Interviewer: How does the starting nanobody sit on its target, a DUF6881 domain-containing protein from Archangiaceae?

Target: MRYSAVRWLHPGQDFPVLLLSEHDDAGWEQRKVDVYRDGRVGFADAQEAHETQLACVRIPGLDDVAKEMAFDPTVLTREEFEHHWARRKSGGTDYWKSVLRSHGRTPGP

Starting design: QLQLVESGGGLVQAGGSMRLSCAASRNIDDMTVGWHRQAPGKQRELVAKIIGDRTSYADSVKGRFTISRDNTKNTVYLQMNSLKVEDTAVYYCAALDALTGQIYWGQGTQVTVSS

Modelled complex:
């Protein structure tokens, strides 16, 4: 299992700005939390999806993701990902805005 | 508005070294900066990127090229070592504003590697 946080640098409000993901060793996404500029989140696993869905294709390694100017991937620990996953429903916008700040993303209104 | 000006290009023999500079008209400490290159008849490709203190490189230049920044001078550098003829290209500096997603481009500097 691989865990990542990817900053997505774009001006829009309609797409996530921070992508938290768990992938298996073959590159299939197992769980995700998509964080929006205003602190809304989407999340998904094999059992449920809220405001997003699991990728239907294999995701390239972080080195390949980093080849795009608009993406800034970093590695997460399992513990960091589990902490956020546990709060996917209960975290609220203030929690998720604090997560954005800890990743160098300025929250919006 | 942001202006980027590349310099340091020219003619160099294979195996040689060269340093490119990208001077910004204002502070770029919070921007992603990348060096791209475009050889004749090829698509422009990202060869090196720096964001904060993290760097990434295209496979073709890993171990030979180093990107760095000097925030006191609003300048980003590309140190190119062990140059090869296939490194011949126009090299462009780009800066991405993390808050807006706006990308700014320089006009480019020619690097020519002779055998």
């Amino acid at each position: 299992m691989r865990y990542s946080a990817v900053r997505w640098l774009h001006p829009g409000q309609d797409f996530p700005v921070l992508l938290l993901s768990e992938h298996d060793d073959a590159g299939w996404e197992q769980r995700k939390v998509d964080v929006y500029r205003d602190g809304r989140v989407g999340f998904a696993d094999a059992q449920e999806a809220h405001e997003t869905q699991l990728a239907c294709v294999r995701i390239p390694g972080l080195d390949d993701v980093a080849k795009e100017m608009a993406f800034d991937p970093t590695v997460l620990t399992r513990e960091e990902f589990e902490h956020h996953w546990a709060r996917r429903k209960s975290g609220g916008t203030d929690y998720w805005k604090s997560v954005l700040r800890s990743h160098g993303r300025t929250p919006g209104p | 508005q942001l202006q980027l000006v590349e310099s340091g290009g020219g003619l160099v023999q294979a195996g040689g070294s060269m340093r490119l500079s990208c001077a910004a008209s204002r502070n770029i400490d919070d921007m992603t900066v990348g060096w791209h290159r475009q050889a004749p008849g090829k698509q422009r490709e990202l060869v090196a990127k720096i964001i904060g203190d993290r760097t990434s490189y295209a496979d073709s230049v890993k171990g030979r090229f180093t990107i760095s920044r000097d925030n006191t001078k609003n300048t980003v550098y590309l140190q190119m070592n062990s140059l090869k003829v296939e490194d011949t290209a126009v090299y462009y500096c780009a800066a991405l504003d993390a808050l807006t997603g706006q990308i700014y481009w320089g006009q480019g500097t020619q690097v020519t590697v002779s055998s």

Designer: It surrounds target Met69 with Thr32, His36, Leu46, Lys49 and Leu96, numbering sequentially along each chain. In CDR2, Lys49 hydrogen-bonds to the backbone of target Ala66, Glu68 and Phe71, while Arg54 forms a salt bridge with target Asp72. Framework residues Asp59 and Lys62 pair with target Lys67 and Asp63, and CDR3 rests on target Leu9. Every structure and binding effect here is computed, not measured.

Interviewer: What happens with alanine in place of Gly34 and lysine in place of Leu96?

Designer: Gly34 grazes target Met69, and Leu96 lies against target Leu9 and Met69. The variant is predicted to bind more weakly than its parent, the best design so far. It has no reliable pose. A charge among greasy side chains may be costly, though either swap could be responsible.

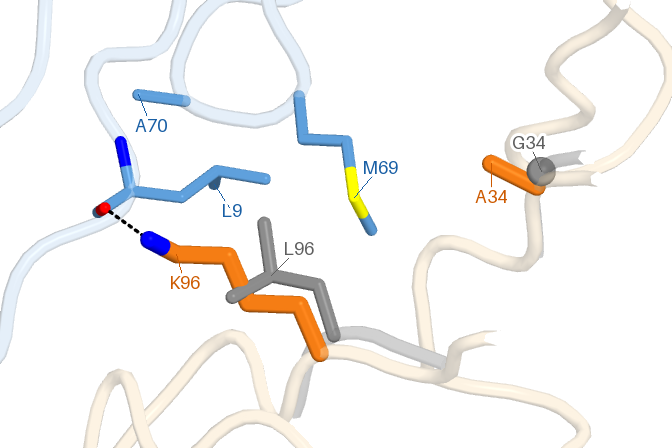
Lysine at 96 and alanine at 34 near target Leu9, Met69 and Ala70, with old side chains gray, new ones orange and target residues blue. The close-ups each come from a single predicted structure, whose polar contacts are dashed; only those that persist from model to model count as bonds in the text.

Interviewer: And phenylalanine in place of Lys49, with lysine in place of Gly101?

Designer: Lys49 makes those backbone hydrogen bonds, while Gly101 skims target Leu9, His10 and Pro11. The predicted effect is negative. The placement is uncertain, but phenylalanine cannot donate lysine's hydrogen bonds, which plausibly contributes.

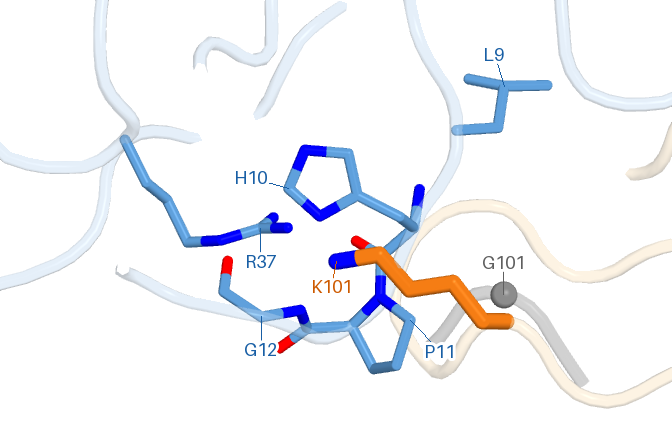
Lysine at 101, overlaid on the parent's pose near target Leu9, His10 and Pro11.

Interviewer: What about tryptophan in place of Arg54?

Designer: Arg54 pairs with target Asp72 and touches Thr74, close to the target's like-charged Arg7. This swap is predicted to destabilize the complex. No dependable pose emerges; losing the salt bridge probably outweighs any relief from repulsion.

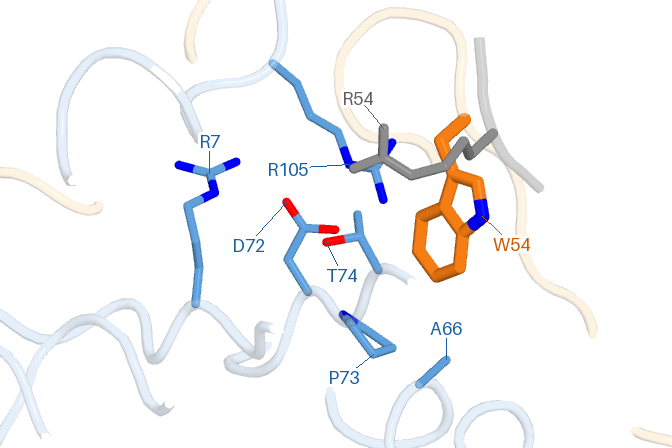
Tryptophan at 54 with target Arg7, Asp72 and Thr74.

Interviewer: Isoleucine in place of Thr32, and leucine in place of Gly101?

Designer: Thr32 leans on target Met69, and Gly101 brushes the target's Leu9 loop. Weaker binding is predicted. The new contacts are unclear, although either larger side chain might crowd the interface.

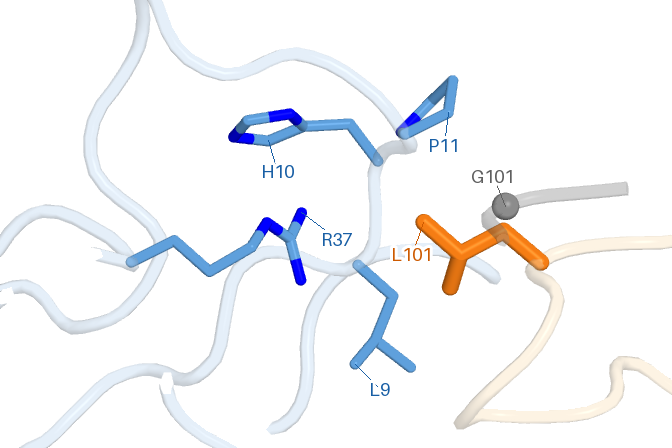
Leucine at 101 with target Leu9, His10 and Pro11.

Interviewer: How about glutamate in place of Leu96 and tyrosine in place of Gly101?

Designer: Both old residues meet target Leu9, and Leu96 also reaches target Met69. The pair is predicted to destabilize the complex, leaving no trustworthy pose. Either charge at 96 may suit this hydrophobic patch poorly, but neither is tested alone.

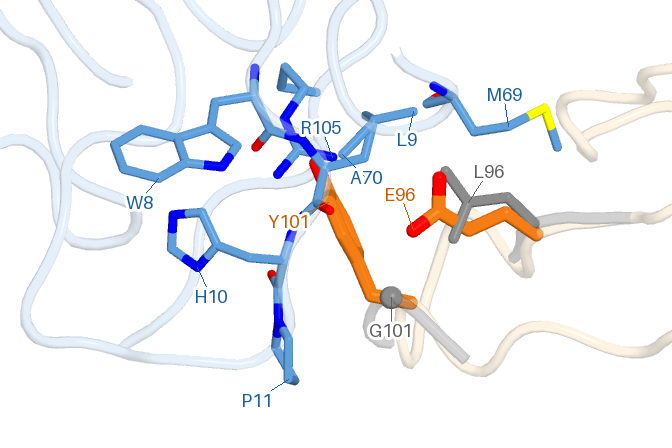
Tyrosine at 101 and glutamate at 96, overlaid on the parent's pose near target Leu9, Pro11 and Met69.

Interviewer: And arginine in place of Lys49, with alanine in place of Gly101?

Designer: Lys49 holds the target backbone around Met69; Gly101 just reaches the target's Leu9 loop. This variant is predicted to bind more weakly, and its position is unresolved. Arginine keeps the charge, but its broad tip may not fit among the carbonyls. Alternatively, position 101 may need glycine.

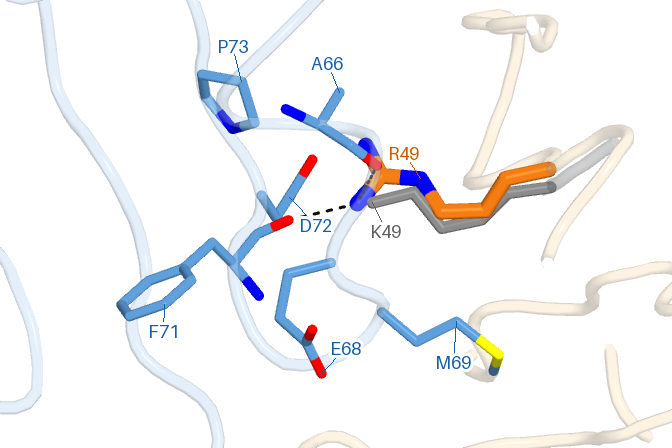
Arginine at 49 with target Ala66, Glu68 and Phe71.

Interviewer: What of methionine in place of Gly34 and proline in place of Ile51?

Designer: Gly34 lies at the edge of target Met69, and Ile51 rests on target Asp72. Together the swaps have a negative predicted effect. Without a credible pose, I can only suggest that methionine crowds the site or proline distorts CDR2.

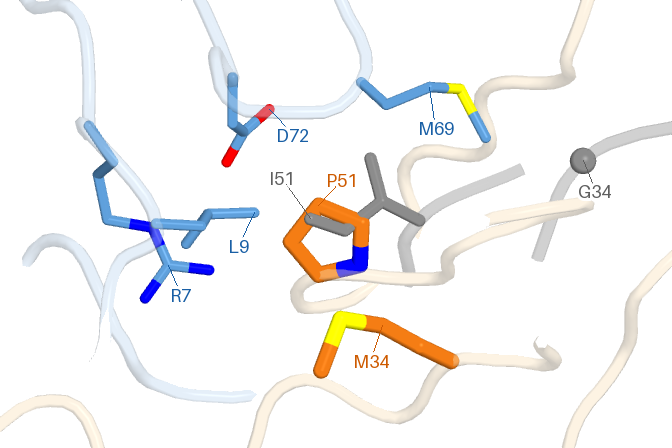
Proline at 51 and methionine at 34 with target Met69 and Asp72.

Interviewer: Leucine in place of both Ile51 and Ala98?

Designer: Ile51 contacts target Asp72. Ala98 touches target Leu9, and its backbone hydrogen-bonds to target Arg105. The prediction is a less stable complex with no settled arrangement. Altered branching at 51 or added bulk at 98 could spoil the fit.

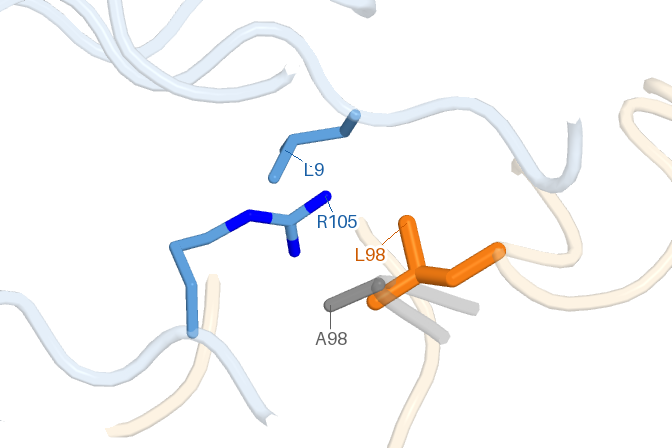
Leucine at 98 with target Leu9 and Arg105.

Interviewer: What does serine in place of Thr100 do?

Designer: Thr100 lightly touches target His10 and Pro11. Predicted binding is about unchanged, so the starting design remains the parent. Serine still grazes Pro11; binder Leu96 gains target Ala70, while binder Ala98 loses its bond to target Arg105. Threonine's methyl group seems to matter little.

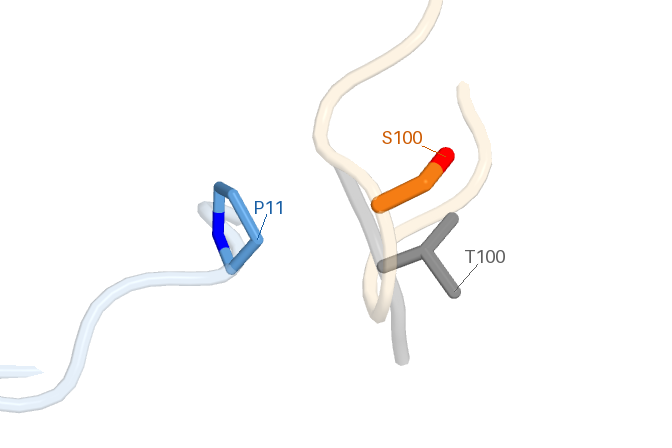
Serine at 100 beside target Pro11.

Interviewer: And leucine in place of Val33, with phenylalanine in place of Leu96?

Designer: Val33 skims target Met69, while Leu96 sits against target Leu9 and Met69. The variant is predicted to bind more tightly and becomes the parent. Phe96 keeps both contacts and adds target Ala70, whereas Leu33 remains marginal. The ring probably fills the patch better, though the swaps are not separated here. Elsewhere, binder Asp59 loses its bridge to target Lys67 and sits near the like-charged target Asp63, and binder Ala98 loses its backbone bond.

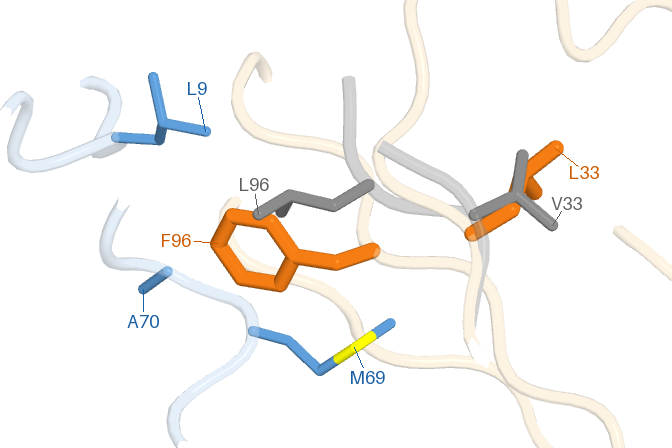
Phenylalanine at 96 and leucine at 33 with target Leu9, Met69 and Ala70.

Interviewer: What about serine in place of Ala95 and histidine in place of Ala98?

Designer: In this parent, Ala95 brushes target Met69, and Ala98 nestles against target Leu9 and Pro107. The predicted effect is negative. Ser95 keeps its faint contact, while His98 retains Leu9 but loses Pro107. A small residue may fit best at 98, though serine could share the blame.

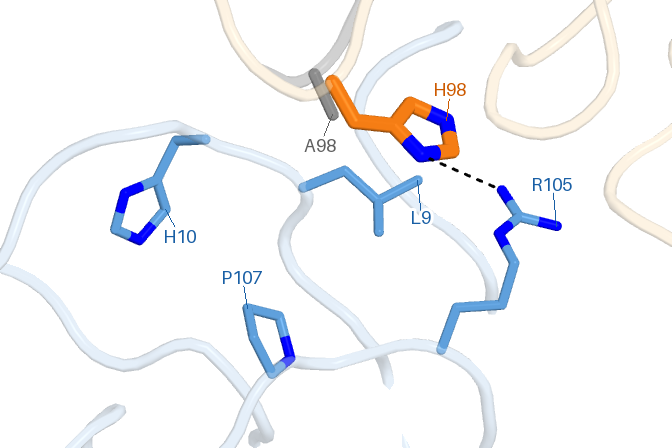
Histidine at 98 with target Leu9 and Pro107.

Interviewer: How does serine in place of Thr100 fare in this parent?

Designer: Here Thr100 only grazes target Pro11. The predicted effect is neutral, and threonine stays. Serine makes the same glancing contact, suggesting a peripheral position.

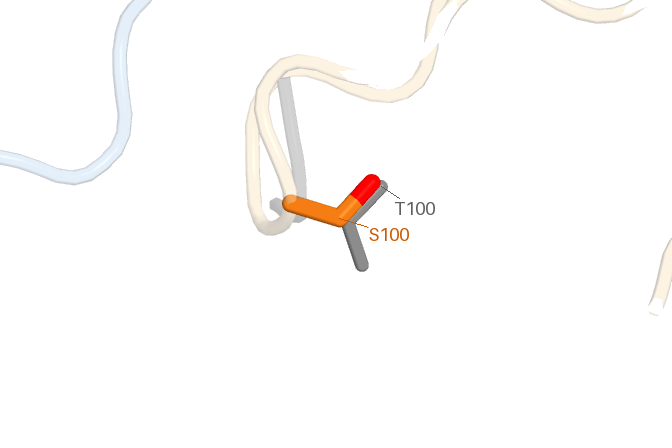
Serine at 100, with no target residue near enough to draw.

Interviewer: Tyrosine in place of Phe96, and glutamate in place of Leu99?

Designer: Phe96 covers target Leu9, Met69 and Ala70, and Leu99 meets target Pro107. The swaps are predicted to stabilize the complex, and both carry forward. Tyr96 preserves the ring's contacts and adds a hydrogen bond to the backbone of target Leu9. Glu99 leaves Pro107 and only brushes target Pro11. The new bond is the likelier explanation, but glutamate may contribute.

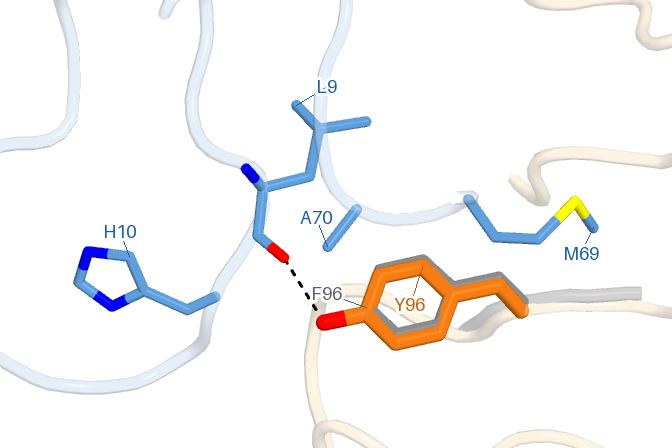
Tyrosine at 96 with target Leu9, Met69 and Ala70.

Interviewer: And tyrosine in place of Ser56?

Designer: Ser56 scarcely reaches target Ala66. Tighter binding is predicted, making this variant the parent. Tyr56 lies against target Ala66 and Pro73, and hydrogen-bonds to target Asp72 and the Pro73 backbone. As a lone swap it earns the credit, probably because the ring spans a gap that serine cannot and delivers its hydroxyl to the target strand.

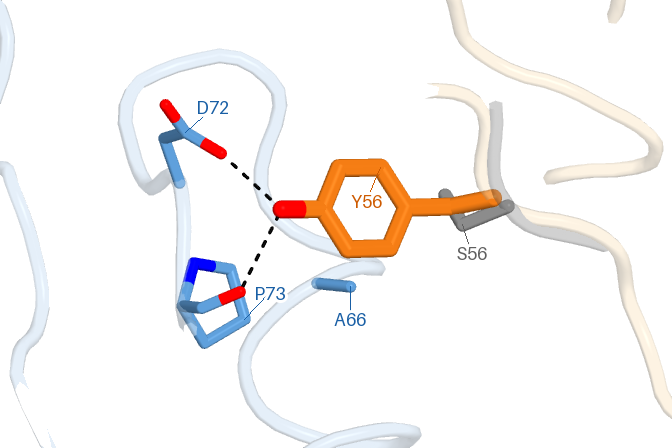
Tyrosine at 56 with target Ala66, Asp72 and Pro73.

Interviewer: What happens with tryptophan in place of Tyr56 and glutamine in place of Ala94?

Designer: Tyr56 makes the contacts just described, and Ala94 skims target Met69. This combination is predicted to destabilize the complex. Trp56 trades the strand for the target helix, touching Asp63, Ala66 and Lys67 and hydrogen-bonding to Asp63. Gln94 presses on Met69, but binder His36 and Ile103 lose contact with it, and binder Lys62 loses its salt bridge. The new contacts seem to displace more useful ones.

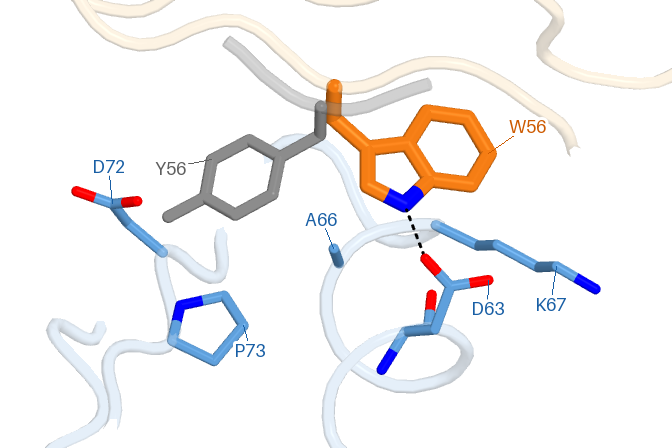
Tryptophan at 56 with target Asp63, Ala66, Lys67, Asp72 and Pro73.

Interviewer: How about tyrosine in place of Met31 and leucine in place of Arg54?

Designer: Met31 has no consistent target contact, whereas Arg54 engages target Asp72 and Thr74. The variant is predicted to bind far more weakly. Neither new residue keeps steady contact with the target. The lost salt bridge is a likely cause, though Tyr31 might also disturb CDR1.

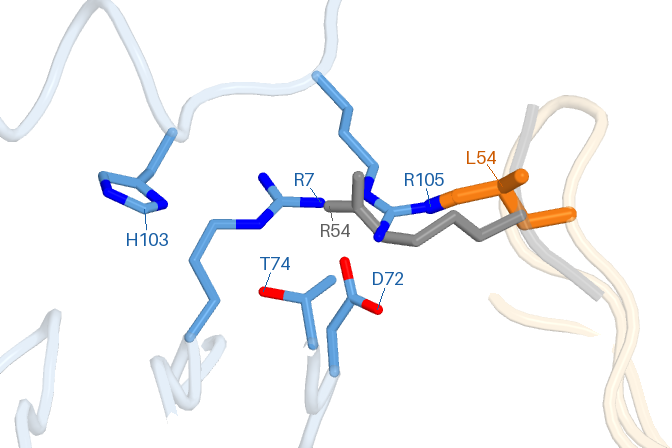
Leucine at 54 with target Arg7, Asp72 and Thr74.

Interviewer: And valine in place of Leu33, with serine in place of Arg54?

Designer: Leu33 grazes target Met69, and Arg54 bridges to target Asp72. The predicted effect is negative. Val33 still skims Met69, and Ser54 hydrogen-bonds to Asp72, but binder Tyr56 loses its hydrogen bonds and its contact with target Pro73. A neutral hydroxyl seems an incomplete substitute for arginine, which may also help position Tyr56.

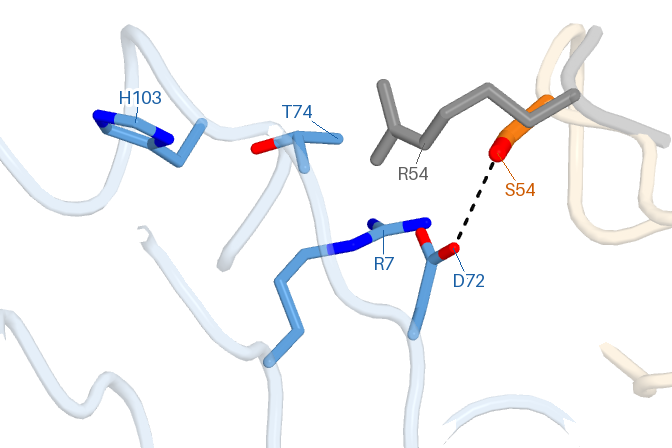
Serine at 54 with target Arg7, Asp72 and Thr74.

Interviewer: Which design comes out best overall?

Designer: The one carrying Leu33, Tyr56, Tyr96 and Glu99. It is predicted to bind far more tightly than the start, with moderate confidence in the modelled interface.

Its sequence: QLQLVESGGGLVQAGGSMRLSCAASRNIDDMTLGWHRQAPGKQRELVAKIIGDRTYYADSVKGRFTISRDNTKNTVYLQMNSLKVEDTAVYYCAAYDAETGQIYWGQGTQVTVSS

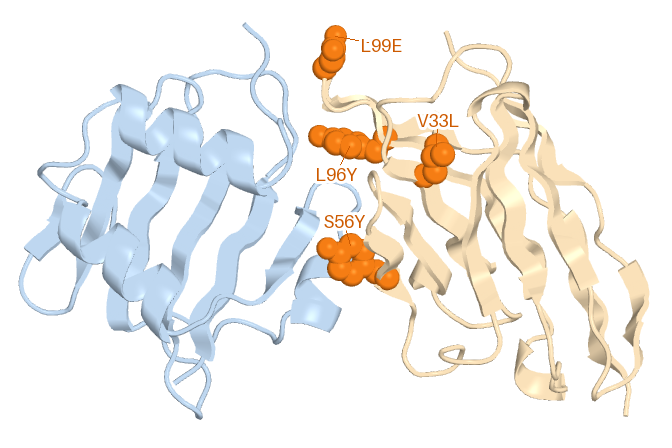
The whole final complex, target pale blue and binder pale orange, with side chains that differ from the start as orange spheres.

Interviewer: So what does this target want from a binder?

Designer: The predictions favor enclosing target Met69, here with binder Thr32, His36, Lys49, Tyr96 and Ile103. At 96 they favor an aromatic ring across target Leu9, Met69 and Ala70, ideally with a hydroxyl for the Leu9 backbone. In CDR2 they favor lysine at 49 for the target's backbone carbonyls, arginine at 54 for its Asp72, and tyrosine at 56 for its Ala66, Asp72 and Pro73. Position 100 accepts threonine or serine.

They argue against giving up Arg54. More tentatively, since these swaps come in pairs, they disfavor charge at 96, tryptophan at 56, replacing Lys49 or Ile51, and extra bulk at 34, 94, 98 or 101.